Side-chain replacements in a nanobody against UPF0223 protein SMU_1141c

The target is UPF0223 protein SMU_1141c: MTKNYAYPLDLSWSTEEITSVLSFLNLVEKAYENRVEAALLLKSYQNYKTIVSSKLQEKQIDRNFERVSGYSTYRAVQAAKAKEKGFISLEN

The starting nanobody, numbered sequentially rather than by an antibody scheme: QVQLVESGGGLVQPGGSLRLSCAASGFTFSSYIMNWVRQPPGKGLEWVSGIKSDGSLTTYADSVEGRFTIIRDNDKKMVYLQMTSLKTEDTAVYYCAREPENDDGAFSFLPPVEGQGTQVTVSS

Backbone model:
Amino acid sequence: MTKNYAYPLDLSWSTEEITSVLSFLNLVEKAYENRVEAALLLKSYQNYKTIVSSKLQEKQIDRNFERVSGYSTYRAVQAAKAKEKGFISLEN
Amino acid sequence: QVQLVESGGGLVQPGGSLRLSCAASGFTFSSYIMNWVRQPPGKGLEWVSGIKSDGSLTTYADSVEGRFTIIRDNDKKMVYLQMTSLKTEDTAVYYCAREPENDDGAFSFLPPVEGQGTQVTVSS
């Protein structure tokens, strides 16, 4: 059994799109495992939403990522929006 | 003028099946994500399932995945919930709810309900 898990990626995405989605998910991981700047997470989220524009697809990725990682993209984004400036740190 | 009218509820035994219907009017149905949400007795609303505006993506709560199927018919402006292997825990008032497909915000866990709902009771 490894520490690594599969990220919930869409095979139709370009390499650039995959990189952007992974950058966002990595900041969500950082919010749970340590801390992350709220402004940085929100900037990455804006780019993520240009790729994952459907709210239902976003919900599915949130659910699938939480299944494999224990981390919620929704909670991370909501915490960052509430903070606006400074760091957020989340617990499972 | 927005109307969502749920129907098809009833009394069934555990292990049984039901198909719920939702008739939509007063908005551009094909532009909306459609969801089913439910309210168990004495509890708050919980999300059950969602379907993308073009039908290309469906999602389900863990508690119903593998047992429930969400279907839409954009020509008839209908959304359905096919329920199988029903459990007493599925007892609730079921509502359909809409959510705009595109905007600049995050998804909603619980889209607002707009109809009267349809009662599903699973009991021996």

All structures and binding effects here are predicted by computation, not measured at the bench.

Design 1. Q: Would K52N be preferred over the starting nanobody, the initial working design, for engaging the target? A: No, the working design is predicted to bind far better. Binder Lys52 only grazes target Ser54 and Leu56, yet with asparagine the nanobody cannot be reliably placed. Such light contacts do not explain so large a loss.

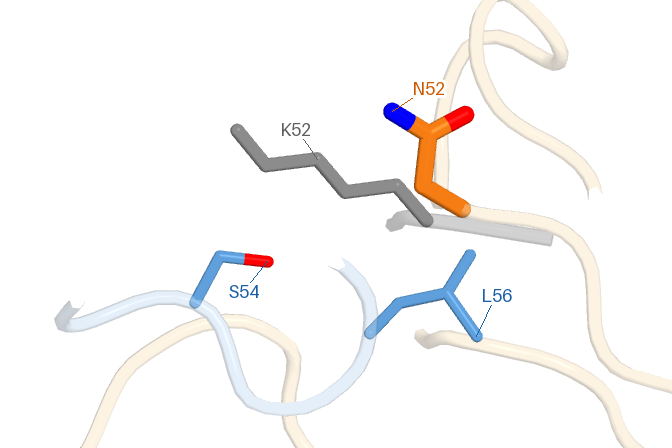
K52N beside target Ser54 and Leu56, with the old side chain gray, the new one orange and target residues blue. The close-ups each come from a single predicted structure, whose polar contacts are dashed; the text follows the consensus of the predictions, so the two can differ.

Design 2. Q: Is E99D predicted to be affinity-enhancing, affinity-reducing or affinity-neutral? A: Affinity-reducing, in the model. Binder Glu99 rests against target Lys55, and the shorter aspartate forms a salt bridge with that lysine. The new charge pair brings no net benefit, perhaps because glutamate's extra reach matters more.

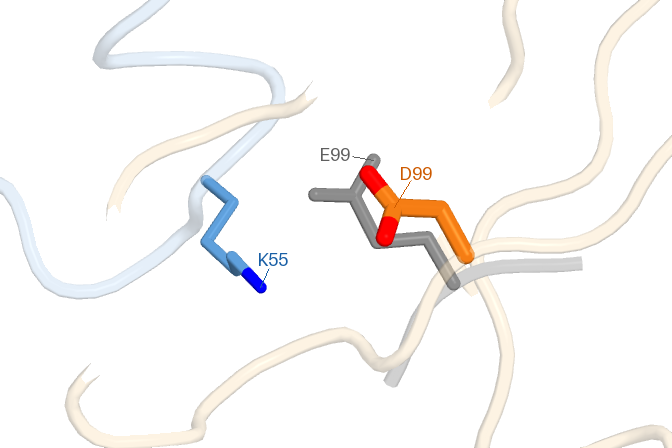
E99D with target Lys55.

Design 3. Q: Is K52D a predicted upgrade over the working design? A: No, it is a downgrade. Binder Asp52 leans on target Leu56, which lysine only brushed. Binder Asn35 and Glu99 gain polar contacts with target Lys59, and the binder's Pro100 backbone bonds to target Lys55. However, binder Glu101 loses its hydrogen bonds to target Ser54 and Lys55, and binder Asp62 its salt bridge to target Arg63. These losses may outweigh the gains, and Lys52 stays.

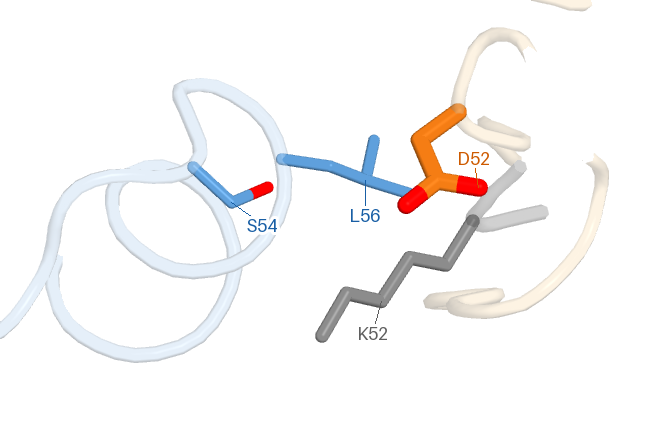
K52D near target Ser54 and Leu56.

Design 4. Q: Does F109Y push predicted affinity up or down? A: Neither direction, it seems. Binder Phe109 lies against target Tyr74 and hydrogen-bonds through its backbone to target Lys59. Tyrosine instead packs against that lysine and hydrogen-bonds to target Asp62. The trade appears even and is not kept.

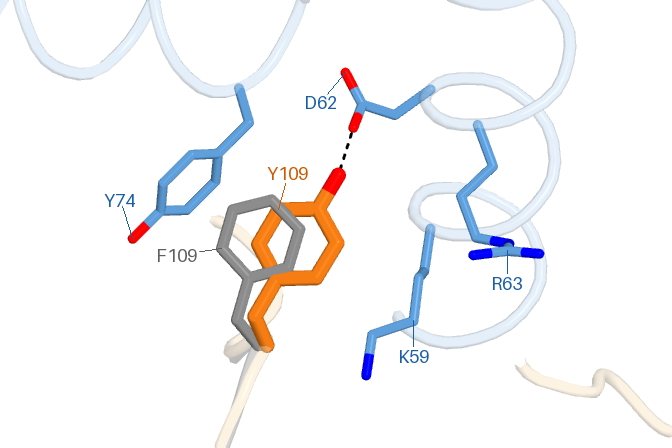
F109Y among target Lys59, Asp62, Arg63 and Tyr74.

Design 5. Q: Is modelled binding impaired by G105P? A: Yes, it is predicted to suffer. Binder Gly105 skims target Lys55, whereas proline skims target Tyr45 and Glu58, and binder Glu99 loses its packing on that lysine. Proline restricts the backbone, so it may disturb a loop shape that glycine allows.

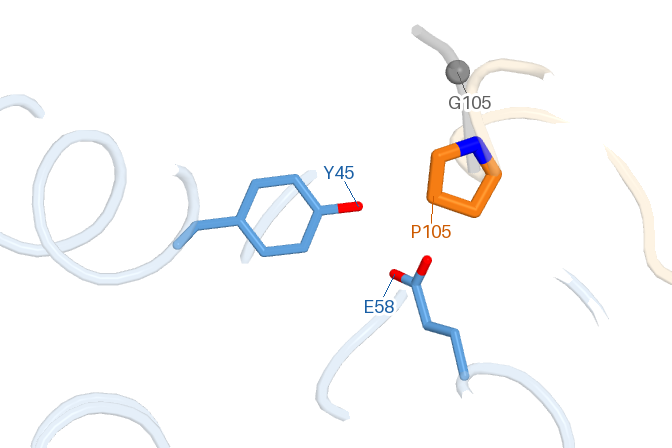
G105P near target Tyr45 and Glu58, with the old binder laid onto the new pose.

Design 6. Q: Is D103Y expected to make the nanobody less effective at binding? A: Yes, far less effective by prediction. Binder Asp103 forms a salt bridge with target Lys55, while the tyrosine variant yields no trustworthy complex. Losing the charge, adding a bulky ring, or both could be responsible.

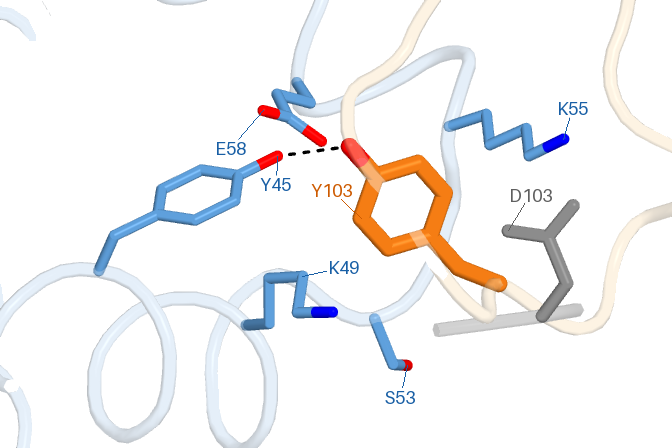
D103Y with target Tyr45, Lys49, Ser53, Lys55 and Glu58.

Design 7. Q: Would L57I be preferred over the working design? A: No, the working design is computed to bind better. Both isomers contact target Leu56 and Gln57. Binder Lys52 and Glu101 gain packing against target Ser54, but binder Thr59 loses target Gln60. Isoleucine branches closer to the backbone, which may shift how its neighbours sit.

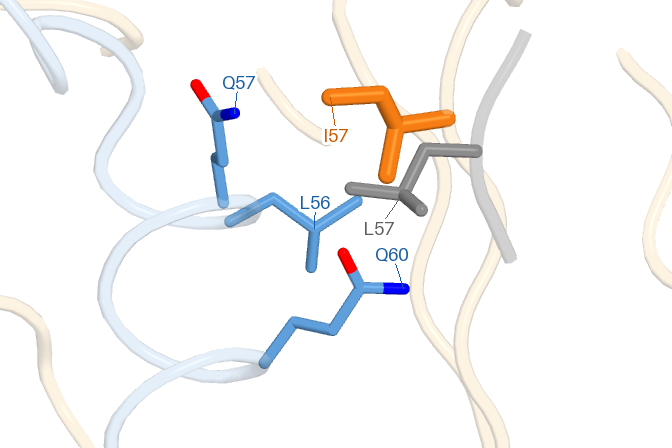
L57I beside target Leu56, Gln57 and Gln60.

Design 8. Q: Categorise the predicted effect of F109T on affinity: enhancing, reducing or neutral. A: Roughly neutral, and it is not adopted. Like phenylalanine, binder Thr109 touches target Tyr74 and makes a backbone hydrogen bond to target Lys59. An aromatic ring therefore seems dispensable here.

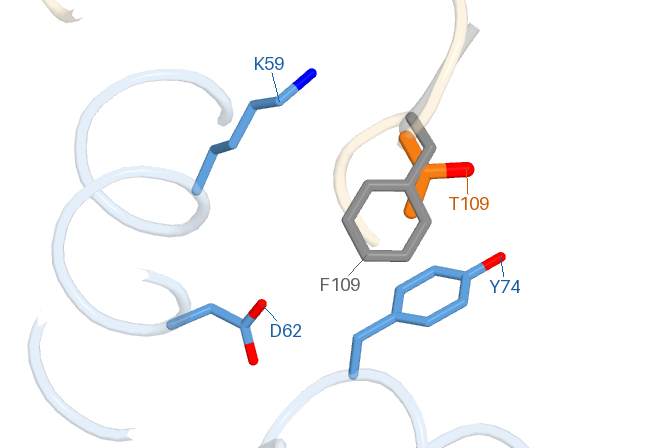
F109T with target Lys59, Asp62 and Tyr74.

Design 9. Q: Is P100T an upgrade for computed binding? A: No, it is a sideways move, so proline remains. Binder Thr100 hydrogen-bonds to target Lys55, which proline hardly reaches. Target Lys59 gains contacts with binder Asn35 and Glu99, but its hydrogen bond to the binder's Phe109 backbone gives way to packing. Binder Asp62 also loses its salt bridge to target Arg63. The changes appear to cancel.

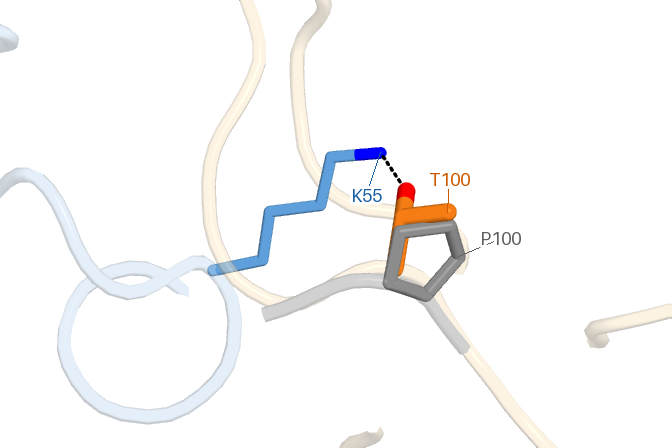
P100T beside target Lys55.

Design 10. Q: Which way does F109D move predicted affinity? A: Down. Binder Asp109 retains the contacts with target Lys59 and Tyr74, but the backbone hydrogen bond between binder Glu101 and target Lys55 disappears. Since tyrosine and threonine are tolerated, negative charge may be the problem, possibly through repulsion from target Asp62.

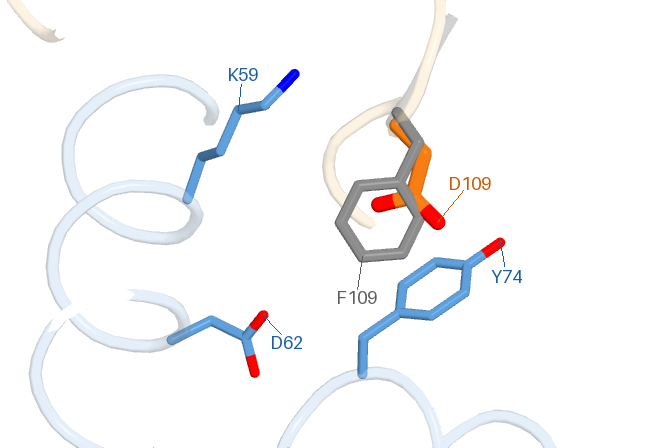
F109D among target Lys59, Asp62 and Tyr74.

Design 11. Q: Does E101L impair predicted binding? A: Yes, severely. Binder Glu101 hydrogen-bonds to target Ser54 and pairs backbone to backbone with target Lys55. With leucine, no dependable arrangement emerges. Its side chain cannot accept a hydrogen bond, which may leave the loop without an anchor.

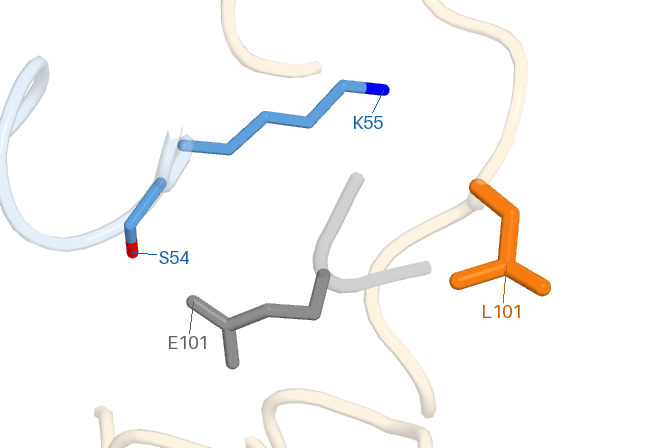
E101L near target Ser54 and Lys55, with the variant laid onto the earlier design's pose.

Design 12. Q: Does E101K render the nanobody a less effective binder in the model? A: Yes, much less effective. The glutamate's bonds to target Ser54 and Lys55 give way to an uncertain placement of the whole nanobody. Repulsion from target Lys55 may contribute, but uncharged leucine also fares badly, suggesting that losing glutamate is itself costly.

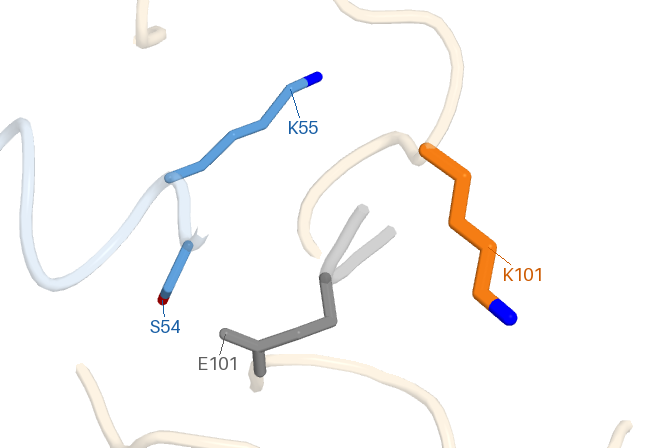
E101K overlaid on the earlier design's pose, beside target Ser54 and Lys55.

Design 13. Q: Would F107I be favored over the working design for engaging the target? A: No, the working design is expected to bind better. Binder Phe107 nestles among target Lys55, Glu58, Lys59, Asp62 and Tyr74, and isoleucine no longer reaches that aspartate. Target Lys59 gains a salt bridge to binder Glu99, loses binder Trp47, and trades its hydrogen bond with binder Phe109 for packing. The broad ring probably fills this site better.

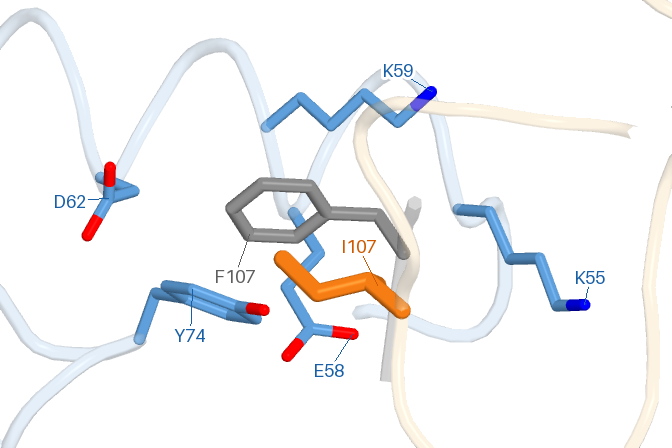
F107I among target Lys55, Glu58, Lys59, Asp62 and Tyr74.

Design 14. Q: Is A106M computed to enhance affinity, reduce it or leave it unchanged? A: It enhances predicted affinity and joins the working design. Binder Ala106 contacts only target Tyr74, while methionine also reaches target Tyr45 and Val77. Binder Asn102 gains packing against target Ser53 and a hydrogen bond to the target's Ser54 backbone. The longer side chain plausibly covers nonpolar helix surface that alanine leaves open.

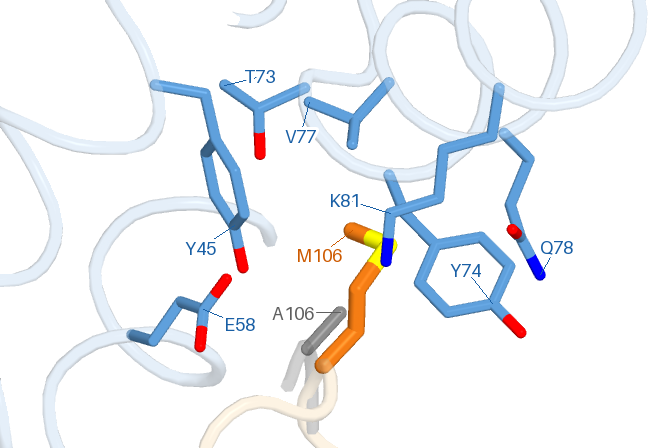
A106M with surrounding target residues, including Tyr45, Tyr74 and Val77.

Design 15. Q: Is M106F a predicted upgrade over this working design? A: No, it is a downgrade, so methionine stays. Binder Phe106 keeps methionine's contacts with target Tyr45, Tyr74 and Val77, adding target Lys81 and a backbone hydrogen bond to target Lys55. The contacts alone do not explain the decline; a rigid ring may fit less comfortably than a flexible chain.

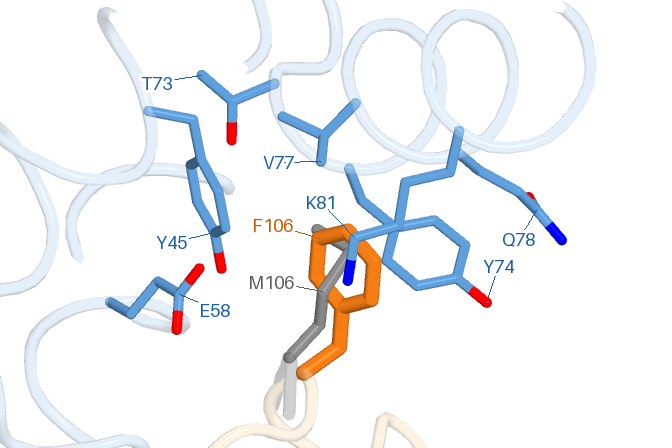
M106F with nearby target residues, including Tyr45, Tyr74, Val77 and Lys81.

Design 16. Q: Does T59M push predicted affinity up or down? A: Up, by a large margin, and it is kept. In the working design, binder Thr59 rests on target Leu56 alone. Methionine extends along the helix to target Lys59, Gln60 and Arg63 as well, probably lying against the hydrocarbon portions of these polar side chains. Binder Asn102 also moves its hydrogen bond from the backbone of target Ser54 to that of Ser53.

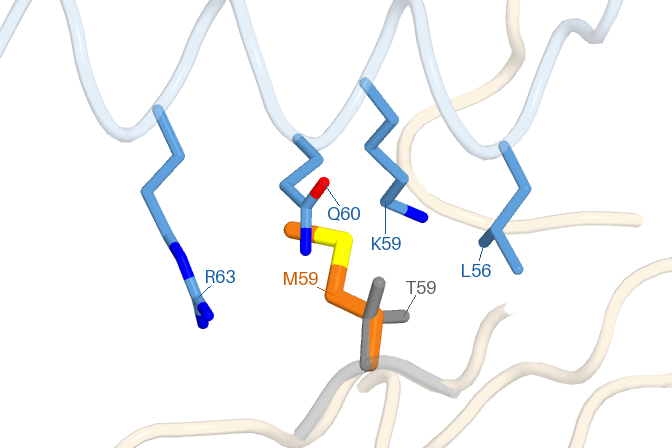
T59M beside target Leu56, Lys59, Gln60 and Arg63.

The best design overall carries A106M and T59M and is predicted to bind far better than the start, with a confidently modelled interface: QVQLVESGGGLVQPGGSLRLSCAASGFTFSSYIMNWVRQPPGKGLEWVSGIKSDGSLTMYADSVEGRFTIIRDNDKKMVYLQMTSLKTEDTAVYYCAREPENDDGMFSFLPPVEGQGTQVTVSS

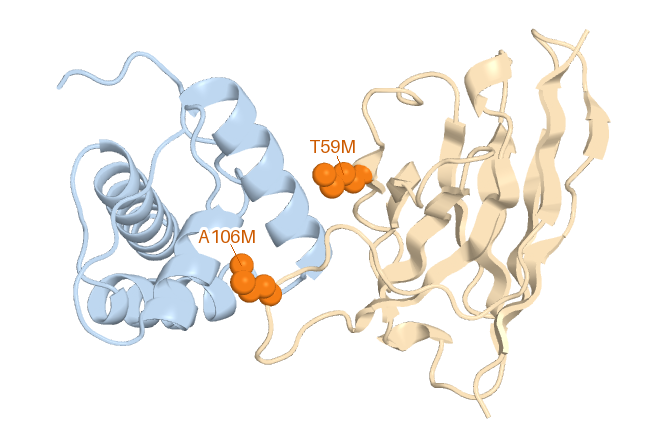
The whole final complex, with the target pale blue, the binder pale orange and the side chains changed by T59M and A106M as orange spheres.

Against this target, the predictions favor long, flexible, nonpolar side chains where small ones leave helix surface within reach. In the final complex, binder Met59 spans target Leu56, Lys59, Gln60 and Arg63, and binder Met106 meets target Tyr74, Val77 and Gln78. Binder Phe107 and Leu57 supply further packing that isoleucine does not match at either position.

The predictions also favor keeping binder Glu99, Glu101 and Asp103 as an acidic cluster around target Ser54 and Lys55, along with binder Lys52 and Gly105. Binder position 109 is more permissive, accepting phenylalanine, tyrosine or threonine, and position 100 accepts proline or threonine.

On the binder, they argue against removing the acids at 101 and 103, shortening Glu99, putting asparagine or aspartate at 52, stiffening 105 with proline, or placing phenylalanine at 106 or aspartate at 109. An added contact does not by itself improve predicted binding, so each gain must be weighed against side-chain fit and what the rest of the interface gives up.